# Side-chain requirements of a minibinder against a Weissella confusa regulator

A phenylalanine lay at the centre of the site on the target, a helix-turn-helix transcriptional regulator from Weissella confusa. The starting design, a minibinder of 77 residues, enclosed this ring between its third and fourth helices.

Target sequence, possibly a single domain of the protein: MGLRELRKARRLTQRQVADRLGIPQNTLSRYESGKRNAVDFAHVYKLSKFYNVAPGEINPKYSDLEGK

Starting binder sequence: SVVRWLRDAPSSMEEYLPAAGRILWRLARRVSGSVSISEEQFAERFRRLYEATGYSPREFRRQIAGLAQALIEAAAQ

Computed backbone of the complex, before any changes:
């Protein structure tokens, strides 16, 4: 499930998520569209906690970051 | 500061990764009160992440420093 789908499932706007997590909205937009594939470690942490998903669901290269 | 050290440390990655892992483990414990895995297991996850991402040492240190900053902010709330 992609980042956009996770957000839409919770009926939130990009601005709501960006403001809540302190991530620039344009950066979140680029993660969701795939224009920026390398999600910063800080943002993987924030997004995984916010959506309550494993870091590997945010970026498969982070599959070993369980519990973060 | 610890964040500046994590970003700018002159150490080899062999020395850096265990030290950074211990710092991040302690920060994570401050955020959540406990961490279920040992310091060593926690640090090993970052070694594997370093290998998996293919980041240069400089880029990896920047990412670790950013993560540490996010944990410090979370712990302050």
């Amino acid at each position: 499930m992609g980042l956009r789908e996770l957000r839409k499932a919770r009926r939130l706007t990009q601005r709501q998520v960006a403001d809540r997590l302190g991530i620039p909205q344009n950066t979140l937009s680029r993660y969701e569209s795939g224009k920026r594939n390398a999600v910063d470690f800080a943002h993987v942490y924030k997004l995984s906690k916010f959506y309550n998903v494993a870091p590997g669901e945010i970026n498969p290269k982070y599959s070993d970051l369980e519990g973060k | 500061s610890v964040v500046r050290w994590l970003r700018d440390a002159p150490s080899s990655m062999e020395e850096y990764l265990p030290a950074a892992g211990r710092i991040l483990w302690r920060l994570a414990r401050r955020v959540s009160g406990s961490v279920s895995i040992s310091e060593e297991q926690f640090a090993e996850r970052f070694r594997r992440l370093y290998e998996a991402t293919g980041y240069s040492p400089r880029e990896f240190r920047r990412q670790i420093a950013g993560l540490a900053q996010a944990l410090i902010e979370a712990a302050a709330q």

All structures were predicted, and every effect came from comparing computed interfaces rather than from measurement. Each mutant was made by substituting binder residues in the running best and was judged against that design.

## The surface around target F41, Y45 and L65

The first mutant combined S11V, E14D and I64T. Binder I64, in helix 4, rested against target F41, while S11 in a loop and E14 in helix 2 had no stable contacts. When these substitutions were introduced, predicted binding weakened. T64 only grazed the ring, and the other two still made no contact. A smaller, more polar side chain may have covered the phenylalanine less well, although its effect was not isolated.

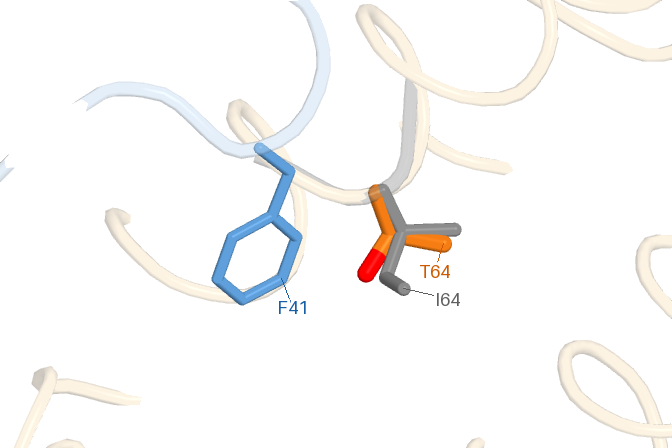
Binder substitution I64T beside target F41, with the old side chain in gray, the new one in orange and the target in blue. Dashes in these pictures mark polar contacts in a single prediction; the description keeps to bonds found in a majority of the models.

F46Y and L49V in helix 3 were tested with Q63N in helix 4. Binder F46 had touched target L65, L49 had lain against target F41, Y62 and L65, and Q63 had hydrogen-bonded to target D40 and the F41 backbone. This mutant was predicted to bind less well. Y46 and V49 preserved the nonpolar contacts, with Y46 also reaching target F41, but N63 lost target D40. Asparagine was perhaps too short to serve both hydrogen-bond partners.

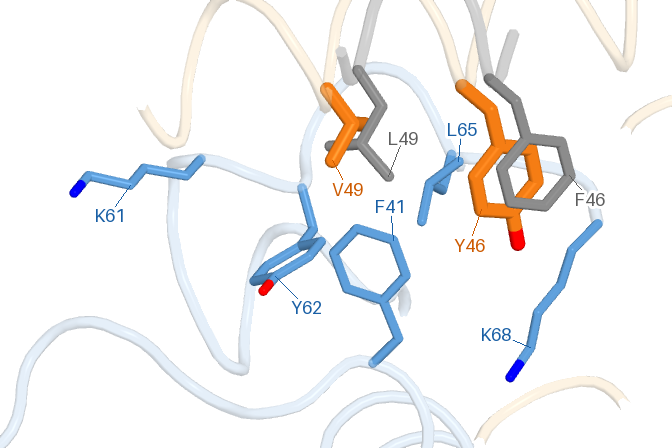
L49V and F46Y with target F41, K61, Y62, L65 and K68.

V31Q, A52V and L71F altered helices 2, 3 and 4, respectively. Binder L71 had leaned on target Y45, while V31 and A52 had only brushed target Y45 and K61. The combination was notable for severely impairing predicted binding. No reliable placement on the target emerged, so contacts could not explain the loss.

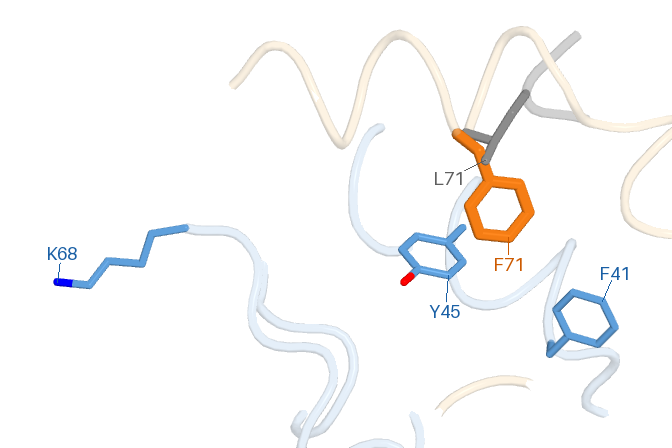
L71F with target F41, Y45 and K68.

L24N, F46K and R48Y replaced a helix 2 leucine without stable contacts, the phenylalanine beside target L65, and a helix 3 arginine salt-bridged to target D64. Modelled binding with this set worsened greatly. Y48 lay against target D64 but could not pair with its charge, and neither N24 nor binder K46 engaged the target. The binder shifted, bringing its V3 and A74 onto target Y45. Losing the ion pair while making two nonpolar positions polar plausibly unsettled the arrangement.

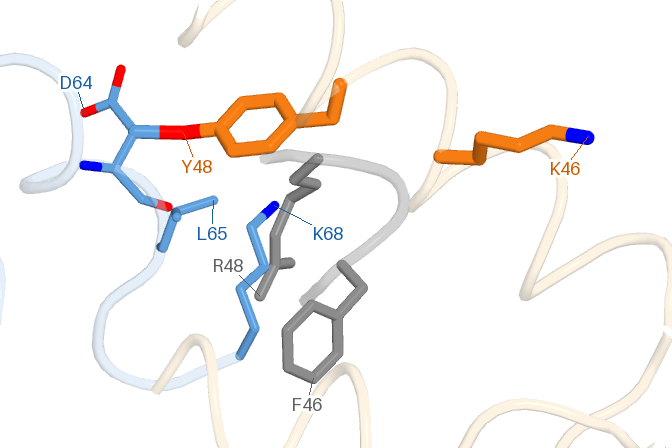
R48Y and F46K with target D64, L65 and K68.

## Target Y45 and K49, and the stretch from Y62 to G67

A28I, F46V, L71M and A74D were next applied to the starting design. Binder A28 in helix 2 had no stable contact, and F46 met target L65. In helix 4, L71 rested on target Y45 and A74 skimmed it. The mutant was predicted to bind more tightly than the running best and replaced it.

D74 hydrogen-bonded to target Y45 and formed a salt bridge with target K49, while M71 stayed on the tyrosine. Binder I28, V35 and the S36 backbone reached target G67, and V46 lost contact. A carboxylate suits a neighbouring hydroxyl and amine, making D74 a plausible contributor, though the gain belonged to the whole set.

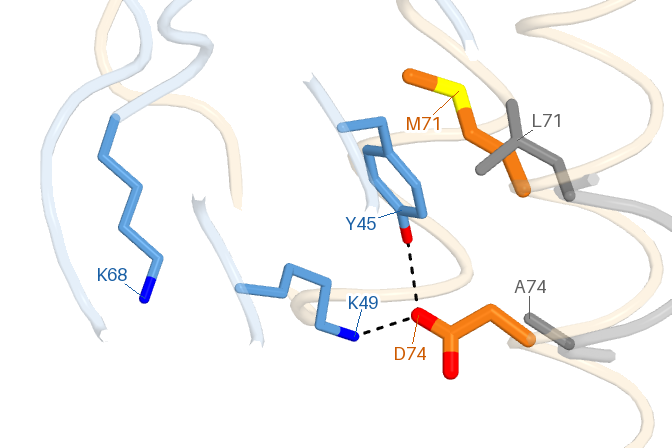
A74D and L71M with target Y45, K49 and K68.

R45W, R48K, L49D and A70K were made on this new background. In helix 3, R45 had contacted target D64 and the E66 backbone, R48 had grazed target D64, and L49 had met target F41, Y62 and L65. Binder A70 in helix 4 adjoined target Y45. With these changes introduced, predicted binding fell sharply. The complex could not be modelled with confidence, although placing aspartate among nonpolar side chains would be expected to carry a cost.

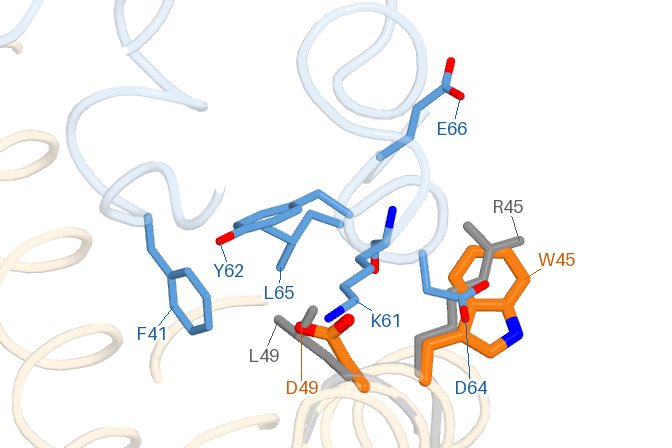
L49D and R45W laid onto the earlier design's pose, with target F41, K61, Y62, D64, L65 and E66.

Another mutant carried F42W, L49V, L67I and D74E. Binder F42 in helix 3 had skimmed target D64 through G67, L49 and helix 4 residue L67 had shared target F41, and D74 had linked target Y45 and K49. The result was a far weaker predicted binder with no dependable pose. Each exchange preserved chemical class, so side-chain shape may have mattered, but no contacts were available to show how.

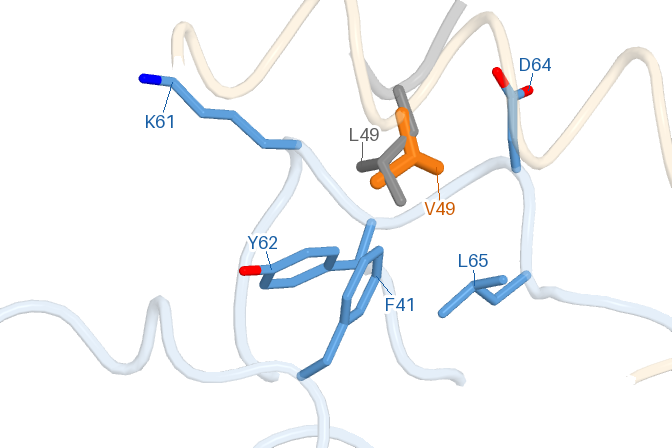
L49V with target F41, K61, Y62, D64 and L65.

L24F, S36A and F42M followed. Binder L24 had no stable partner, loop residue S36 hydrogen-bonded to the backbone of target G67 and K68, and F42 made only glancing contacts. This set merited attention because it improved predicted binding, and it became the running best.

F24 reached target F41, Y62 and L65, M42 settled on target L65, and binder L27, R30 and V31 met target Y45. The loop's contacts disappeared, as did the bond from binder R45 to the target E66 backbone. The closer engagement of helix 2, with a new ring against the hydrophobic patch, probably outweighed these losses.

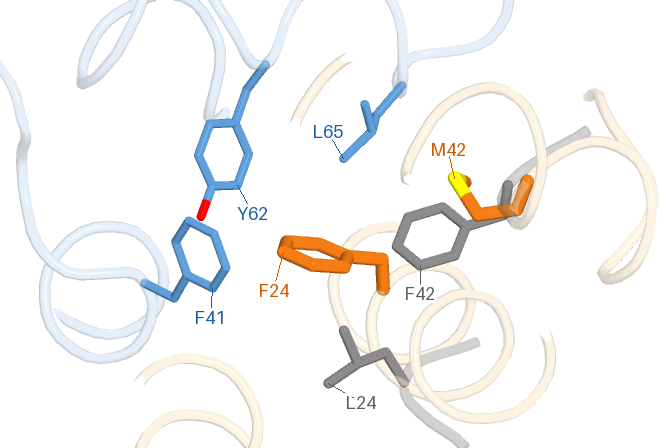
L24F and F42M with target F41, Y62 and L65, the old binder laid onto the new pose.

S11V was then combined with two reversions, F24L and D74A. Binder S11 had no stable contact, F24 occupied the hydrophobic patch, and D74 bonded to target Y45 and K49. Computed binding with these substitutions worsened markedly. L24 lost the patch, A74 merely brushed target Y45, and binder L27, R30 and V31 left that tyrosine. Two anchors appeared to have gone at once, and their shares could not be separated.

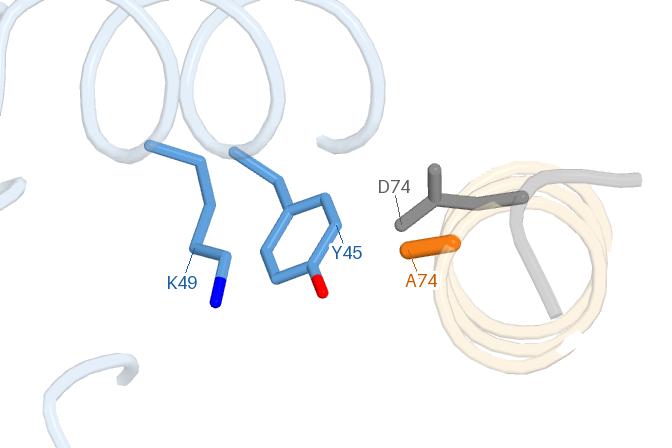
D74A with target Y45 and K49.

## Binder helix 2 and target S48 to P55

P18E and R30L in helix 2 were accompanied by I37V in the following loop. Binder R30 had lain against target Y45, I37 had grazed target L65 and G67, and P18 had no stable partner. Predicted binding was tighter than for the running best, and all three were carried forward.

L30 contacted target K49, binder L27 extended to target S48 and K49, and I23 met target Y45, which V31 left. E18 and V37 made little or no contact. Leucine can lie along the hydrocarbon stem of lysine without the charge repulsion of arginine, which may have helped helix 2 settle.

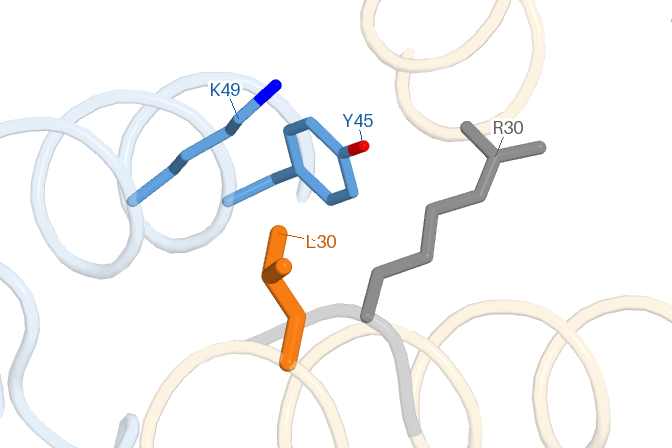
R30L with target Y45 and K49.

V31Y, S32T and G66L changed the margins of the interface. In helix 2, V31 had touched target N52 and V53 and S32 had skimmed target A54, while G66 in helix 4 had skimmed target A42. Once they were introduced, predicted binding weakened. Y31 spread over target S48, K49 and N52 through A54, but binder L30 lost target K49, R45 lost its salt bridge to target D64, and Q63 lost its bond to target D40. The added bulk may have displaced more useful interactions.

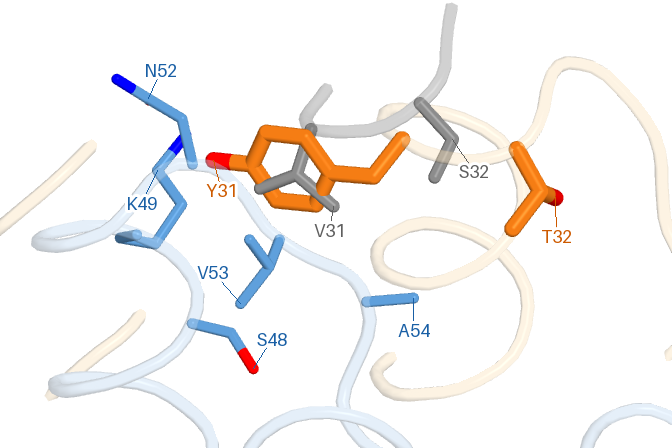
V31Y and S32T with target S48, K49, N52, V53 and A54.

## The hydrophobic patch and its polar borders

L30A, L49Q, Y55F and D74Q were tested together. Binder L30 had touched target K49, L49 had met target F41, K61 and Y62, loop residue Y55 had brushed target A38 and F41, and D74 had linked target Y45 and K49. This mutant was a poorer binder in the prediction. Q49 gained hydrogen bonds to the target backbone and F55 met target F41, but the pose shifted and binder F24 left target F41 and Y62. Q74 kept the tyrosine bond, yet neither it nor A30 held target K49. The new contacts apparently did not compensate.

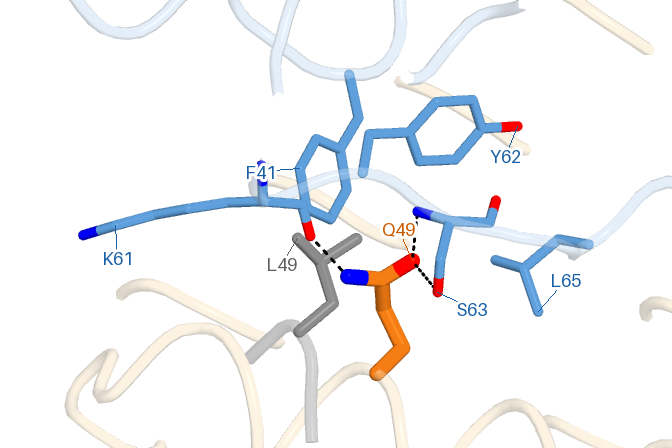
L49Q with target F41, K61, Y62, S63 and L65.

A36S, L49F and Y55P altered the same leucine and loop tyrosine, along with an alanine that grazed target E66 and G67. The set was of interest for its large loss of predicted affinity. F49 retained the leucine's partners, while S36 and P55 had none. Binder R62 gained a salt bridge to target D40, but Q63 lost its bond there, and R45 and R48 lost their bridges to target D64. A larger ring or a stiffened loop may have misaligned these polar groups.

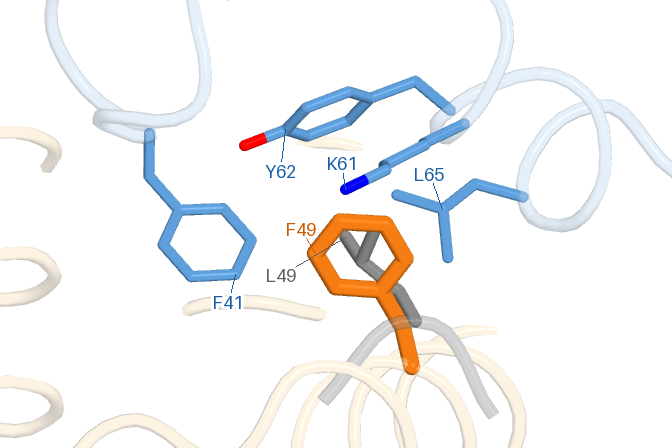
L49F with target F41, K61, Y62 and L65.

L27F, A36G and M42Y replaced a leucine spanning target Y45, S48 and K49, the same loop alanine, and the methionine on target L65. Predicted binding with this trio deteriorated greatly. F27 kept target Y45 but turned toward V44 and P55, and binder I23, L30 and V31 each lost contacts. Although Y42 added a hydrogen bond to the target L65 backbone, helix 2 seemed less well seated.

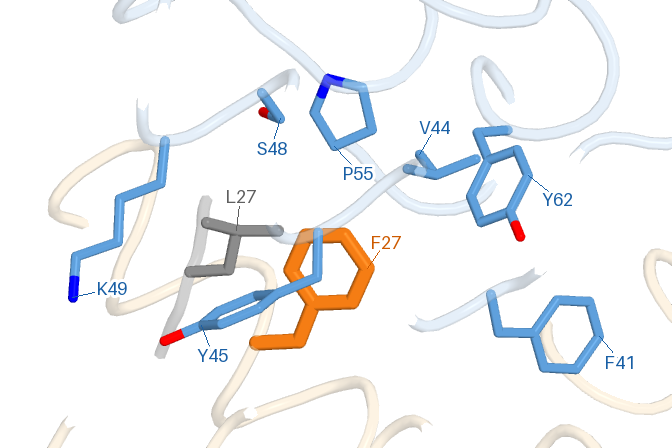
L27F with target F41, V44, Y45, S48, K49, P55 and Y62.

F60V, I64L and D74E all lay in helix 4, where F60 and I64 flanked target F41 and D74 engaged target Y45 and K49. The mutant was expected to bind much more loosely than the running best. E74 preserved both polar interactions and L64 still met the ring, but V60 lost it. The salt bridges to target D64 and the hydrogen bond to target D40 also vanished, suggesting that local packing changes had spread across the interface.

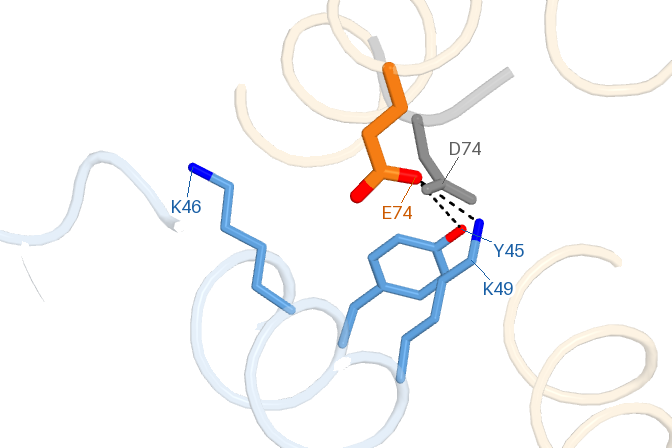
D74E with target Y45, K46 and K49.

R45I, L67F and A70V came next. Binder R45 had bonded to both the side chain and backbone of target D64, L67 had spanned target F41 and Y45, and A70 had adjoined target A42 and K46. Introducing them weakened modelled binding substantially. I45 retained only a contact with target L65. F67 and V70 remained at the interface, but the binder moved and its F24 left target F41 and Y62. Either the lost charge or crowding along helix 4 could have contributed.

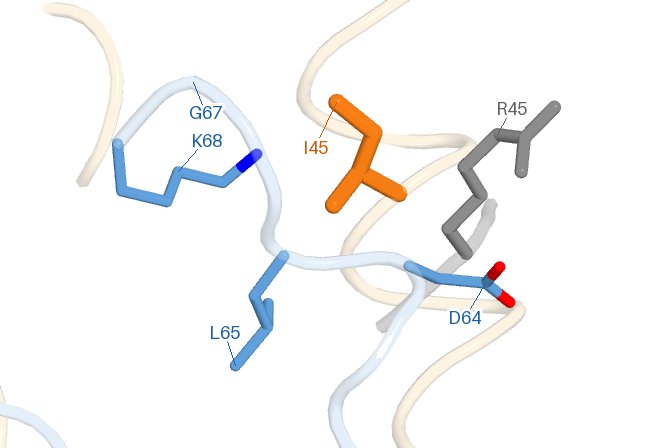
R45I with target D64, L65, G67 and K68.

F24A, V31L and R45E changed the ring on the hydrophobic patch, the valine beside target N52 and V53, and the arginine paired with target D64. The outcome was a much weaker predicted binder. In a shifted pose, A24 had no stable contact, L31 moved to target P55, and E45 scarcely reached target D64. Removing the ring and setting like charges together were both probably unfavourable.

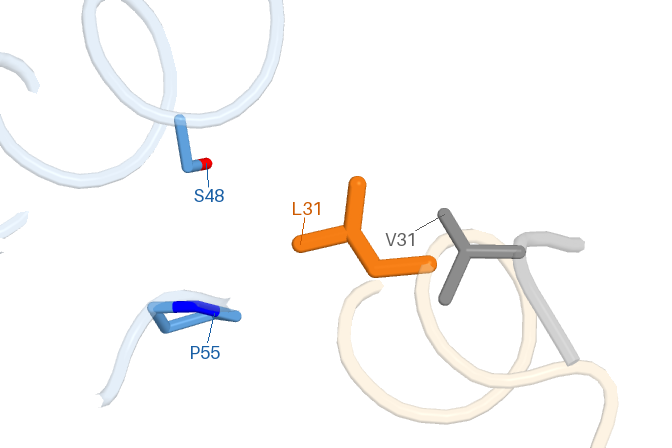
V31L with target S48 and P55, the old binder laid onto the new pose.

F24M, Q63M, L67I and D74S replaced three binder residues around target F41 and the aspartate linking target Y45 and K49. The combination was instructive in that it strongly impaired predicted binding. No trustworthy pose was available to explain this, although methionine could not have reproduced the hydrogen bonds of Q63, nor serine the salt bridge of D74.

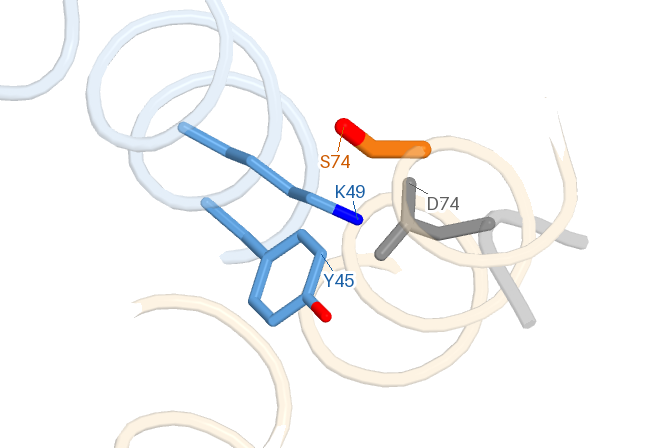
D74S laid onto the earlier design's pose, with target Y45 and K49.

## The interface as a whole

The best design overall was the mutant that added P18E, R30L and I37V to the previously retained A28I, F46V, L71M, A74D, L24F, S36A and F42M. It was predicted to bind far better than the starting design, through a confidently modelled interface.

Final binder sequence: SVVRWLRDAPSSMEEYLEAAGRIFWRLIRLVSGSVAVSEEQMAERVRRLYEATGYSPREFRRQIAGLAQAMIEDAAQ

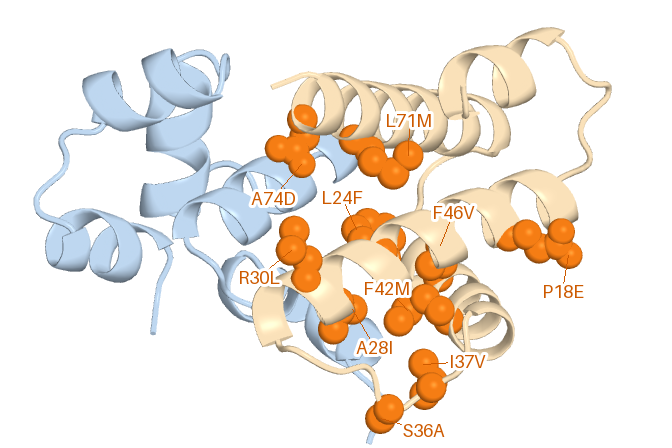
The whole final complex, with the target in pale blue, the binder in pale orange and side chains that differ from the start as orange spheres.

Because substitutions were always grouped, preferences at single positions remained inferences. The predictions favoured a hydrophobic enclosure of target F41 by binder F24, L49, F60, I64 and L67, with F24 also reaching target Y62 and joining I28 and M42 on target L65. Along target Y45 to V53, they favoured nonpolar, nonaromatic side chains, supplied by binder I23, L27, L30, V31 and M71. At the borders they favoured matched polar partners: binder Q63 for target D40, binder R45 and R48 for target D64, and binder D74 for target Y45 and K49.

The predictions disfavoured combinations that shrank the binder's rings at 24 or 60, made 49 or 64 polar, placed aromatic bulk at 27, 31, 49, 67 or 71, or removed the charges at 45, 48 or 74. Even conservative exchanges around target F41 accompanied losses, and the designs predicted to bind best kept both a close fit around that ring and the polar contacts on either side.